Side-chain changes in a nanobody against a Cupriavidus surface protein

The target was an RT0821/Lpp0805 family surface protein from Cupriavidus.

Target sequence: MNKAEKDELLRAINTLLDNGKDRTAAPWNYPAKGSRKEIKGTLTPLKTKTDQGQSCRQLNVRLQRAQQSGNWTGWFCKQSDGRWLSRSVSRD

Starting nanobody, numbered sequentially rather than by an antibody scheme: QVQLQESGGGLVQPGGSLRLSCAASGSGFSLYTMGWYRQDPGKGRELVALITSTGDTAYAGSVKGRFTISRDNAKNTVYLEMSSLKPEDTAVYYCNAERYDDDGSLLQFWGQGTQVTVSS

The two are predicted to dock like this:
């Protein structure tokens, strides 16, 4: 993904982690531009917990561009400035 | 456990229309993200359309404005209304159901596929 695609994905992730329910998929896509084919798929919050005093959410990202697909799962934790940043979270 | 059965495929002329249906058996249909994928020989499955458990939809750019996905949770059925069909829409179409369990593991189920052929 290029910078513009990553920035839009991160913006969507932050909005979703503020408002979305666990285990409820939200569609996301980025339109084709020039020679770059579209990206489409889902963002799904999985779990929500407090870790080190921060609200943290596990997120799955499943995306496809043409014949290529990716599946990533990781944790984001809400910072004091309201942004969600990726980090590891202790298992319960 | 979900079992999926597609129907409604067939041979149609360019510009024609088809409606695909996917009947689900099993429990929890309303919790799944339902989707339609298509596959050309020798290639992987490509997402065509999806509809989430909350009714939000997404489409491949190549079908946007021509295809409509919908679901009927009372009938455990997802639909793909296909219009203005083109030869490049020719493929096997697969129904897909996905959700995540309490542990965050993906549960995913596929139908057997239905052939759509768009030819003069």
């Amino acid at each position: 993904m290029n910078k513009a695609e990553k920035d839009e994905l991160l913006r969507a992730i932050n909005t979703l982690l503020d408002n979305g329910k666990d285990r409820t998929a939200a569609p996301w896509n980025y339109p084709a531009k020039g020679s770059r084919k579209e990206i489409k798929g889902t963002l799904t919050p999985l779990k929500t917990k407090t870790d080190q005093g921060q609200s943290c959410r596990q997120l799955n990202v499943r995306l496809q561009r043409a014949q290529q697909s990716g599946n990533w799962t990781g944790w984001f934790c809400k910072q004091s400035d309201g942004r969600w940043l990726s980090r590891s979270v202790s298992r319960d | 456990q979900v079992q999926l059965q597609e129907s409604g495929g067939g041979l149609v002329q360019p510009g024609g229309s088809l409606r695909l249906s996917c009947a689900a058996s099993g429990s929890g249909f309303s919790l799944y993200t339902m989707g339609w994928y298509r596959q050309d020989p020798g290639k992987g499955r490509e997402l065509v359309a999806l509809i989430t458990s909350t009714g939000d939809t997404a489409y491949a750019g190549s079908v946007k404005g021509r295809f409509t996905i919908s679901r009927d949770n009372a009938k455990n059925t997802v639909y793909l209304e296909m219009s203005s069909l083109k030869p490049e829409d020719t493929a096997v179409y697969y129904c897909n159901a996905e959700r995540y369990d309490d542990d965050g593991s993906l549960l995913q189920f596929w139908g057997q596929g239905t052939q759509v052929t768009v030819s003069s």

All structures and binding outcomes here were predicted computationally, and none was measured.

The first candidate carried T54F in CDR2, and predicted binding was sharply reduced relative to the starting design, which remained the template. The binder's Thr54 had only grazed target Thr24. A bulky aromatic ring may have been hard to fit there, but the candidate could not be placed reliably on the target, so the cause stayed uncertain.

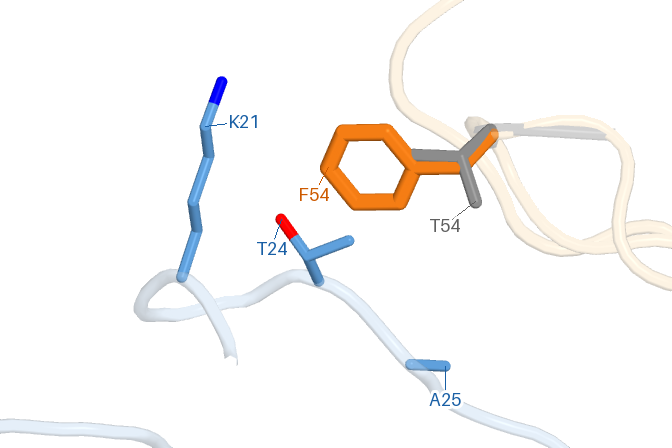
T54F laid onto the template's pose, with the old side chain in gray, the new one in orange, and target Lys21, Thr24 and Ala25 in blue. Only one of the repeated predictions is pictured each time, with dashes for its possible hydrogen bonds; the text counts only contacts that most of the models share.

Y100K/D102N, both in CDR3, greatly reduced predicted binding. In the template, Tyr100 lay against target Thr44, Leu46 and Asn60 and hydrogen-bonded to that asparagine, while Asp102 formed a salt bridge with target Arg23. Lysine lacks the broad face of a ring, and asparagine lacks the charge needed for a salt bridge. Either loss could have mattered, and no dependable pose emerged to show what took their place.

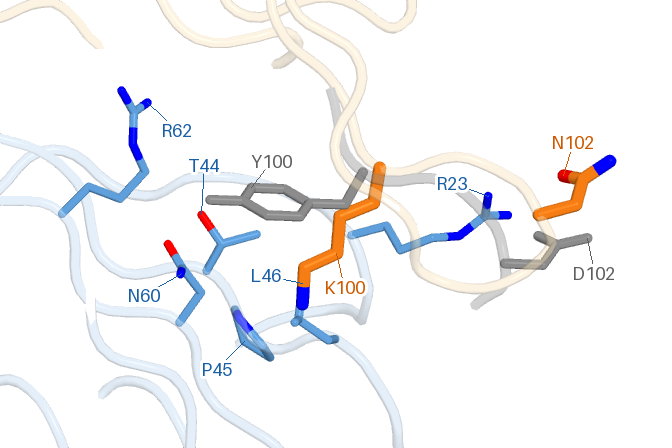
Y100K/D102N overlaid on the template's pose, near target Arg23, Thr44, Leu46 and Asn60.

With T33L/T52I, in CDR1 and CDR2 respectively, predicted binding was also much reduced. The binder's Thr33 had been at the edge of contact with target Ala25, and its Thr52 had rested on target Ala25 and Pro27. Larger hydrophobic side chains can look attractive beside alanine and proline, but they need room. Crowding or the loss of the threonine hydroxyls was plausible, although the new contacts could not be established.

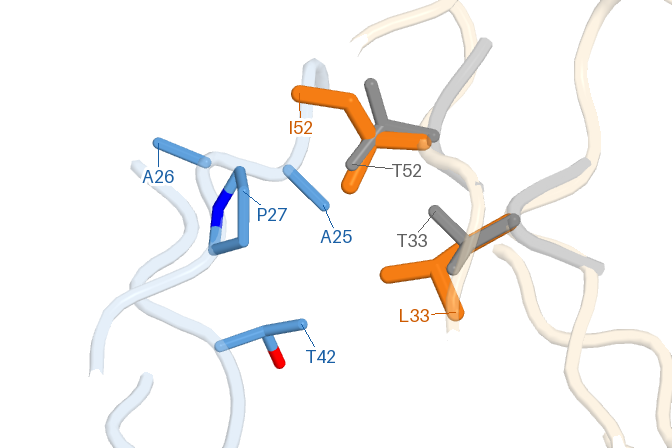
T33L/T52I placed on the template's pose beside target Ala25, Ala26, Pro27 and Thr42.

The CDR3 pair D102S/L106Y reduced predicted binding. Serine removed the charge that the binder's Asp102 had offered target Arg23, and tyrosine added bulk where its Leu106 had just reached target Arg62. Aromatic rings can stack against arginine, but the modelled complex was too uncertain to show any such compensation.

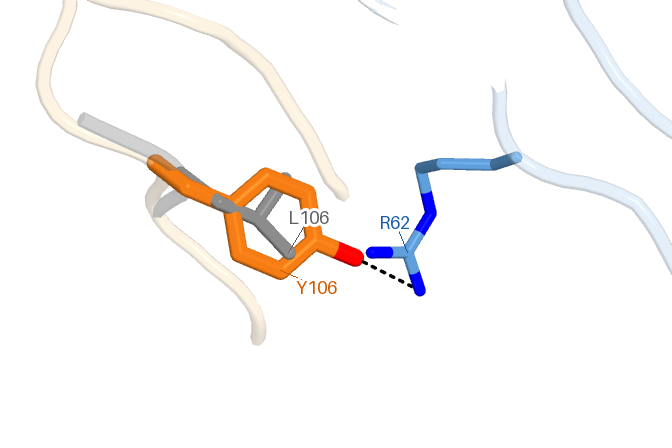
The L106Y change beside target Arg62.

T54F/Y100R combined a CDR2 change with one in CDR3, and predicted binding was heavily reduced. Arginine replaced the ring lying on target Thr44, Leu46 and Asn60, and would have brought positive charge near target Arg62. No trustworthy pose resulted. Since T54F had already been very damaging alone, this candidate said little about the arginine itself.

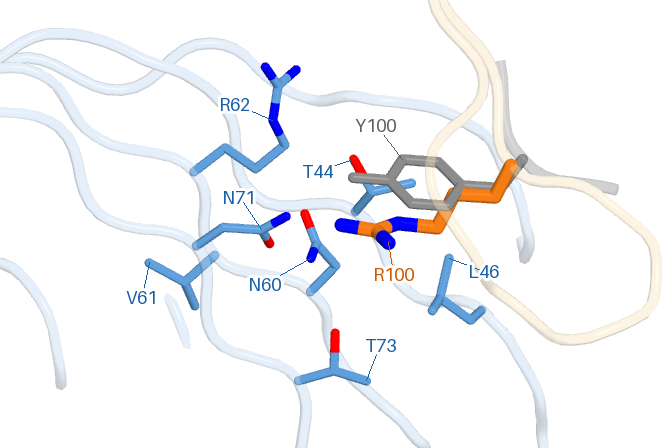
Y100R superimposed on the template's pose, with target Thr44, Leu46, Asn60 and Arg62 nearby.

For R99N/L106R in CDR3, predicted binding was strongly reduced. The binder's Arg99 had sat close to target Arg23, so a neutral asparagine might have relieved some repulsion. However, replacing its Leu106 with arginine could have created a fresh like-charge pairing with target Arg62. With the placement unresolved and the changes made together, their effects could not be separated.

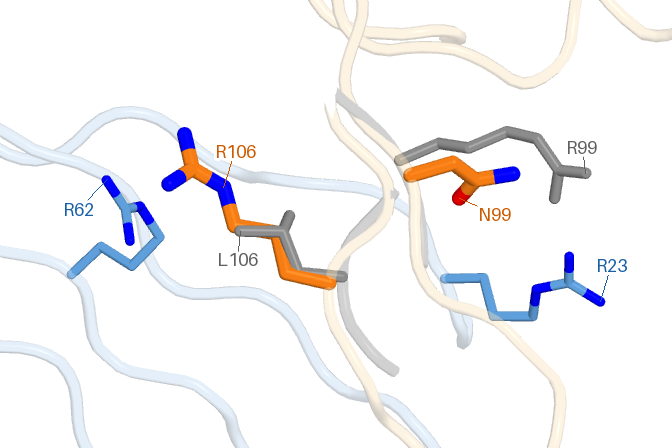
R99N/L106R with target Arg23 and Arg62.

The CDR3 pair Y100F/D102E improved predicted binding and became the new template. The binder's Phe100 still lay against target Thr44, Leu46 and Asn60. It gave up the hydrogen bond to Asn60 and gained a backbone hydrogen bond to target Arg23, suggesting that the ring mattered more than the hydroxyl. The longer Glu102 leaned against that same arginine without retaining the salt bridge. Elsewhere, binder Glu46 settled against target Gln67 and binder Leu106 against target Arg62, while framework Gly44 lost its backbone hydrogen bond to Gln67. Neither change could be credited alone.

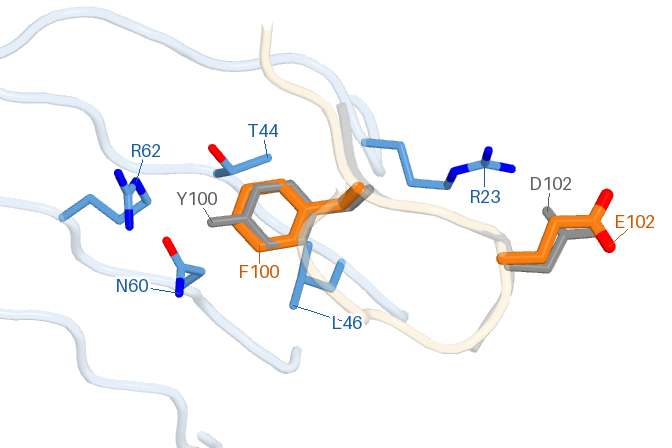
Y100F/D102E among target Arg23, Thr44, Leu46, Asn60 and Arg62.

F100Y/D101S, again in CDR3, left predicted binding greatly reduced against this template. It restored the hydroxyl on the ring and removed the binder's Asp101, which had only brushed target Arg23. Charges can attract without close contact, so the aspartate may have been useful near that arginine, but there was no reliable structure to support the idea.

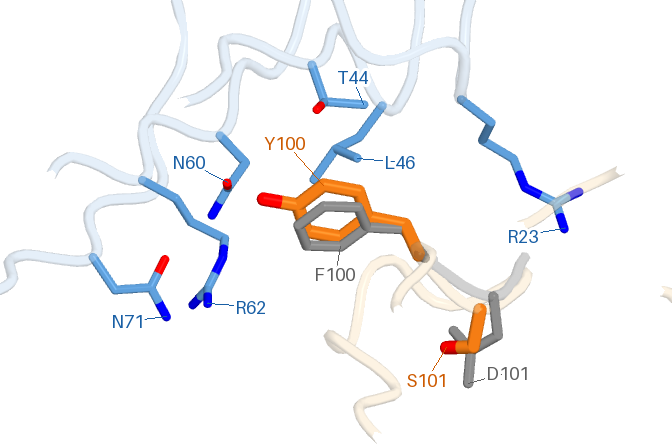
F100Y/D101S laid over the template's pose, near target Arg23, Thr44, Leu46 and Asn60.

With T57P/F100Y, spanning CDR2 and CDR3, predicted binding was reduced. The binder's Pro57 skimmed target Pro27 much as threonine had. Its Tyr100 kept the phenylalanine's contacts and regained the hydrogen bond to target Asn60, and its Ala58 came to rest on Pro27. On the other hand, framework Lys43 and Glu46 lost contact with target Gln67, as did binder Leu106 with target Arg62. An extra hydrogen bond thus did not ensure a better interface, though proline's constraint on the backbone may also have contributed.

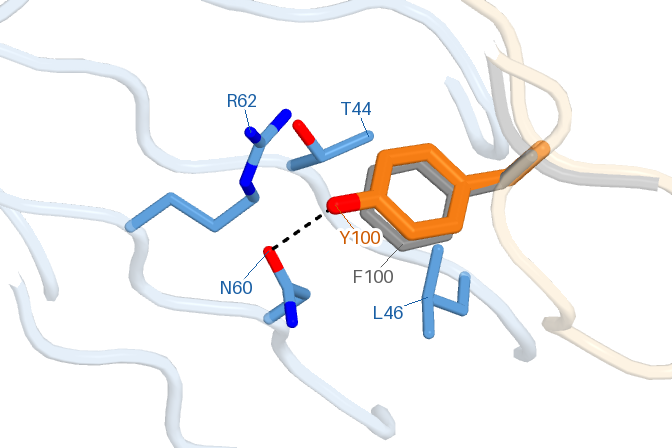
The F100Y change beside target Thr44, Leu46, Asn60 and Arg62.

G104A/L106T, further along CDR3, improved predicted binding, and both changes were carried forward. The binder's Gly104 had scarcely reached target Leu46, whereas alanine's methyl group sat against it, a natural hydrophobic match. The smaller Thr106 kept only a glancing contact with target Arg62, and binder Glu98 now fitted closely against that arginine, its salt-bridge partner. In the framework, Gly44 recovered its backbone hydrogen bond to target Gln67 while Glu46 lost its contact there. The gain could have come from the added methyl, the extra room around Arg62, or both.

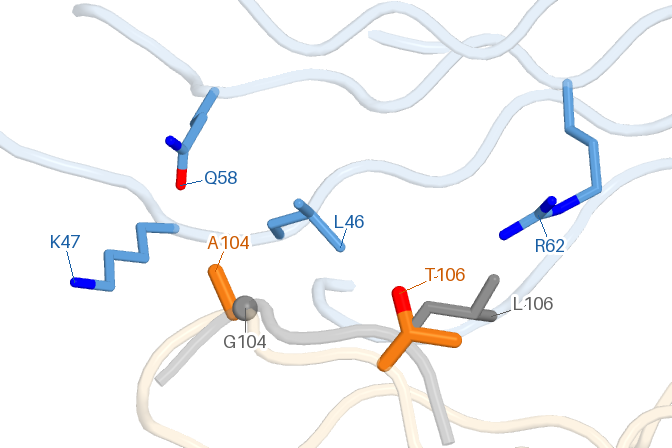
G104A/L106T with target Leu46, Lys47, Gln58 and Arg62.

The next candidate carried T54D/D101Y, in CDR2 and CDR3, and its predicted binding was severely reduced. The binder's Thr54 and Asp101 had made only marginal contact with target Thr24 and Arg23 respectively, and the replacements yielded no credible pose. Those light contacts did not explain so large a loss.

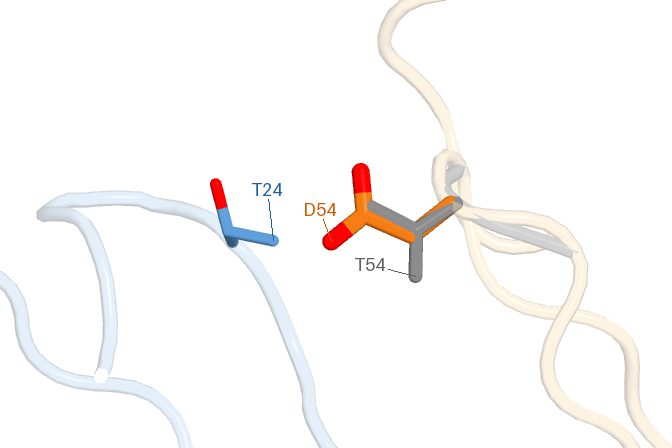
T54D overlaid on the template's pose next to target Thr24.

T52G alone, in CDR2, sharply reduced predicted binding. Glycine deleted the side chain that had rested on target Ala25 and Pro27, and it also gives a backbone more freedom. Lost contact or a looser loop could each account for the result, although the binder's position became too uncertain to tell. Together with the earlier isoleucine candidate, this hinted that threonine was a close fit here.

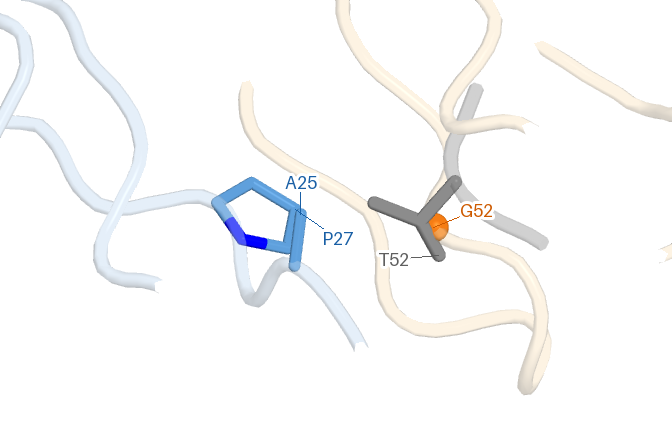
T52G beside target Ala25 and Pro27.

After Y59T in CDR2, predicted binding was essentially unchanged, and the template was kept. Tyrosine and threonine both made only faint contact with target Glu38, so the ring apparently contributed little to the interface. The backbone hydrogen bond between binder Gly44 and target Gln67 disappeared without evident cost.

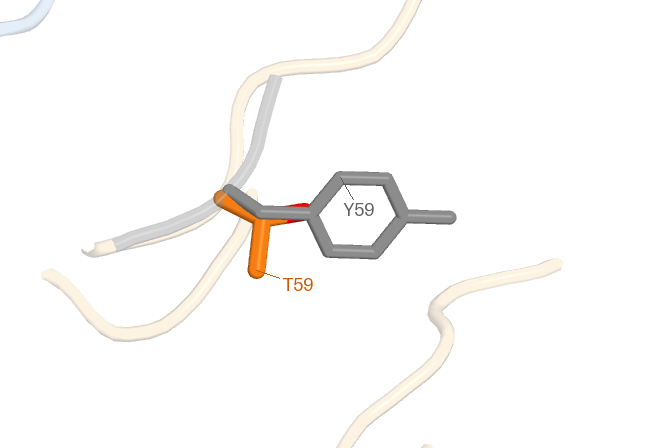
Y59T, with no target residue close enough to be drawn.

F100R/T106I in CDR3 gave much reduced predicted binding and no convincing placement. Arginine took away the flat hydrophobic surface that had covered target Thr44, Leu46 and Asn60, and may have been repelled by target Arg62. Isoleucine restored bulk where the binder's Thr106 had lightly met that same arginine. The result fitted a preference for a ring at position 100 without isolating it.

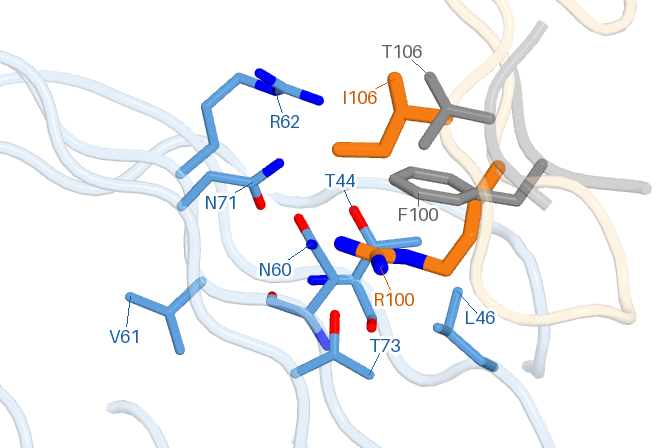
F100R/T106I set onto the template's pose, near target Thr44, Leu46, Asn60 and Arg62.

With A58M in CDR2, predicted binding was improved, and the change joined the template. The binder's Ala58 had hardly reached target Pro27. Methionine extended across target Pro27, Asn29, Lys40 and Gly41, and framework Glu46 gained a salt bridge with that lysine. A long, flexible, largely nonpolar side chain can mould itself to a proline ring and the hydrocarbon stem of a lysine, so it probably filled space that alanine had left empty.

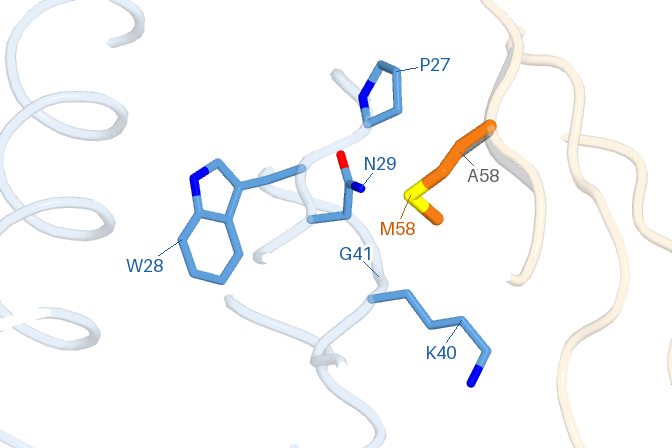
A58M among target Pro27, Trp28, Asn29, Lys40 and Gly41.

L50R, also in CDR2, greatly reduced predicted binding and was not kept. The binder's Leu50 had sat against target Thr42. Arginine would have put a longer, charged side chain into that contact with no obvious acidic partner, though this remained an inference because no reliable pose was found.

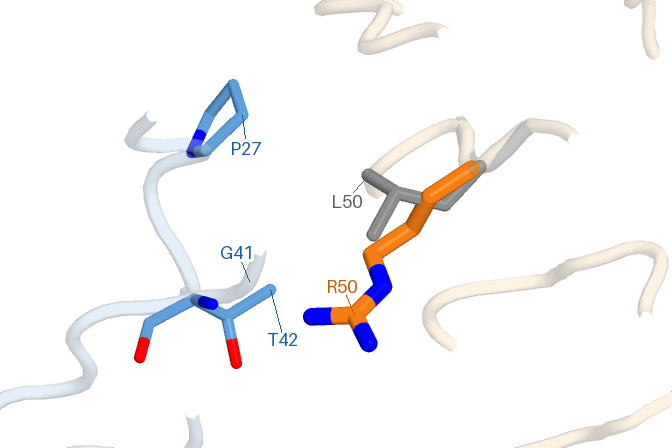
L50R superimposed on the template's pose beside target Pro27, Gly41 and Thr42.

The best design overall was A58M/Y100F/D102E/G104A/L106T. Its predicted binding was greatly improved over the start, and its interface was modelled with confidence.

Final sequence: QVQLQESGGGLVQPGGSLRLSCAASGSGFSLYTMGWYRQDPGKGRELVALITSTGDTMYAGSVKGRFTISRDNAKNTVYLEMSSLKPEDTAVYYCNAERFDEDASTLQFWGQGTQVTVSS

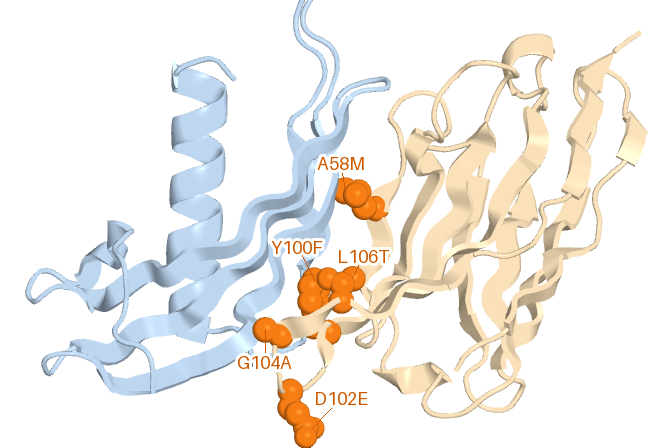
The whole final complex, with the target in pale blue, the binder in pale orange, and the side chains that differ from the start as orange spheres.

Taken together, the predictions favored a binder that covered the target's strands with well-fitted, mostly nonpolar side chains. In CDR3, that meant Phe100 over target Thr44, Leu46 and Asn60, with Ala104 also meeting Leu46. In CDR2, it meant Leu50 on target Thr42, the compact Thr52 on target Ala25 and Pro27, and Met58 reaching from Pro27 to target Lys40. Only the methionine's benefit was isolated, since the other gains came in pairs.

Around those contacts, the favored design set acidic residues beside the target's basic ones: binder Glu98 with Arg62, Glu102 with Arg23, and Glu46 with Lys40. It also had a small, neutral threonine at position 106. Framework Arg45 and Leu47 made backbone hydrogen bonds to target Gln64, as did Gly61 to target Glu38, although these positions were never varied.

The predictions argued most directly against phenylalanine at binder position 54, glycine at 52 and arginine at 50. With the caution due to paired changes, they also favored keeping Asp101 and avoiding positive charge at positions 100 and 106, near the target's Arg62.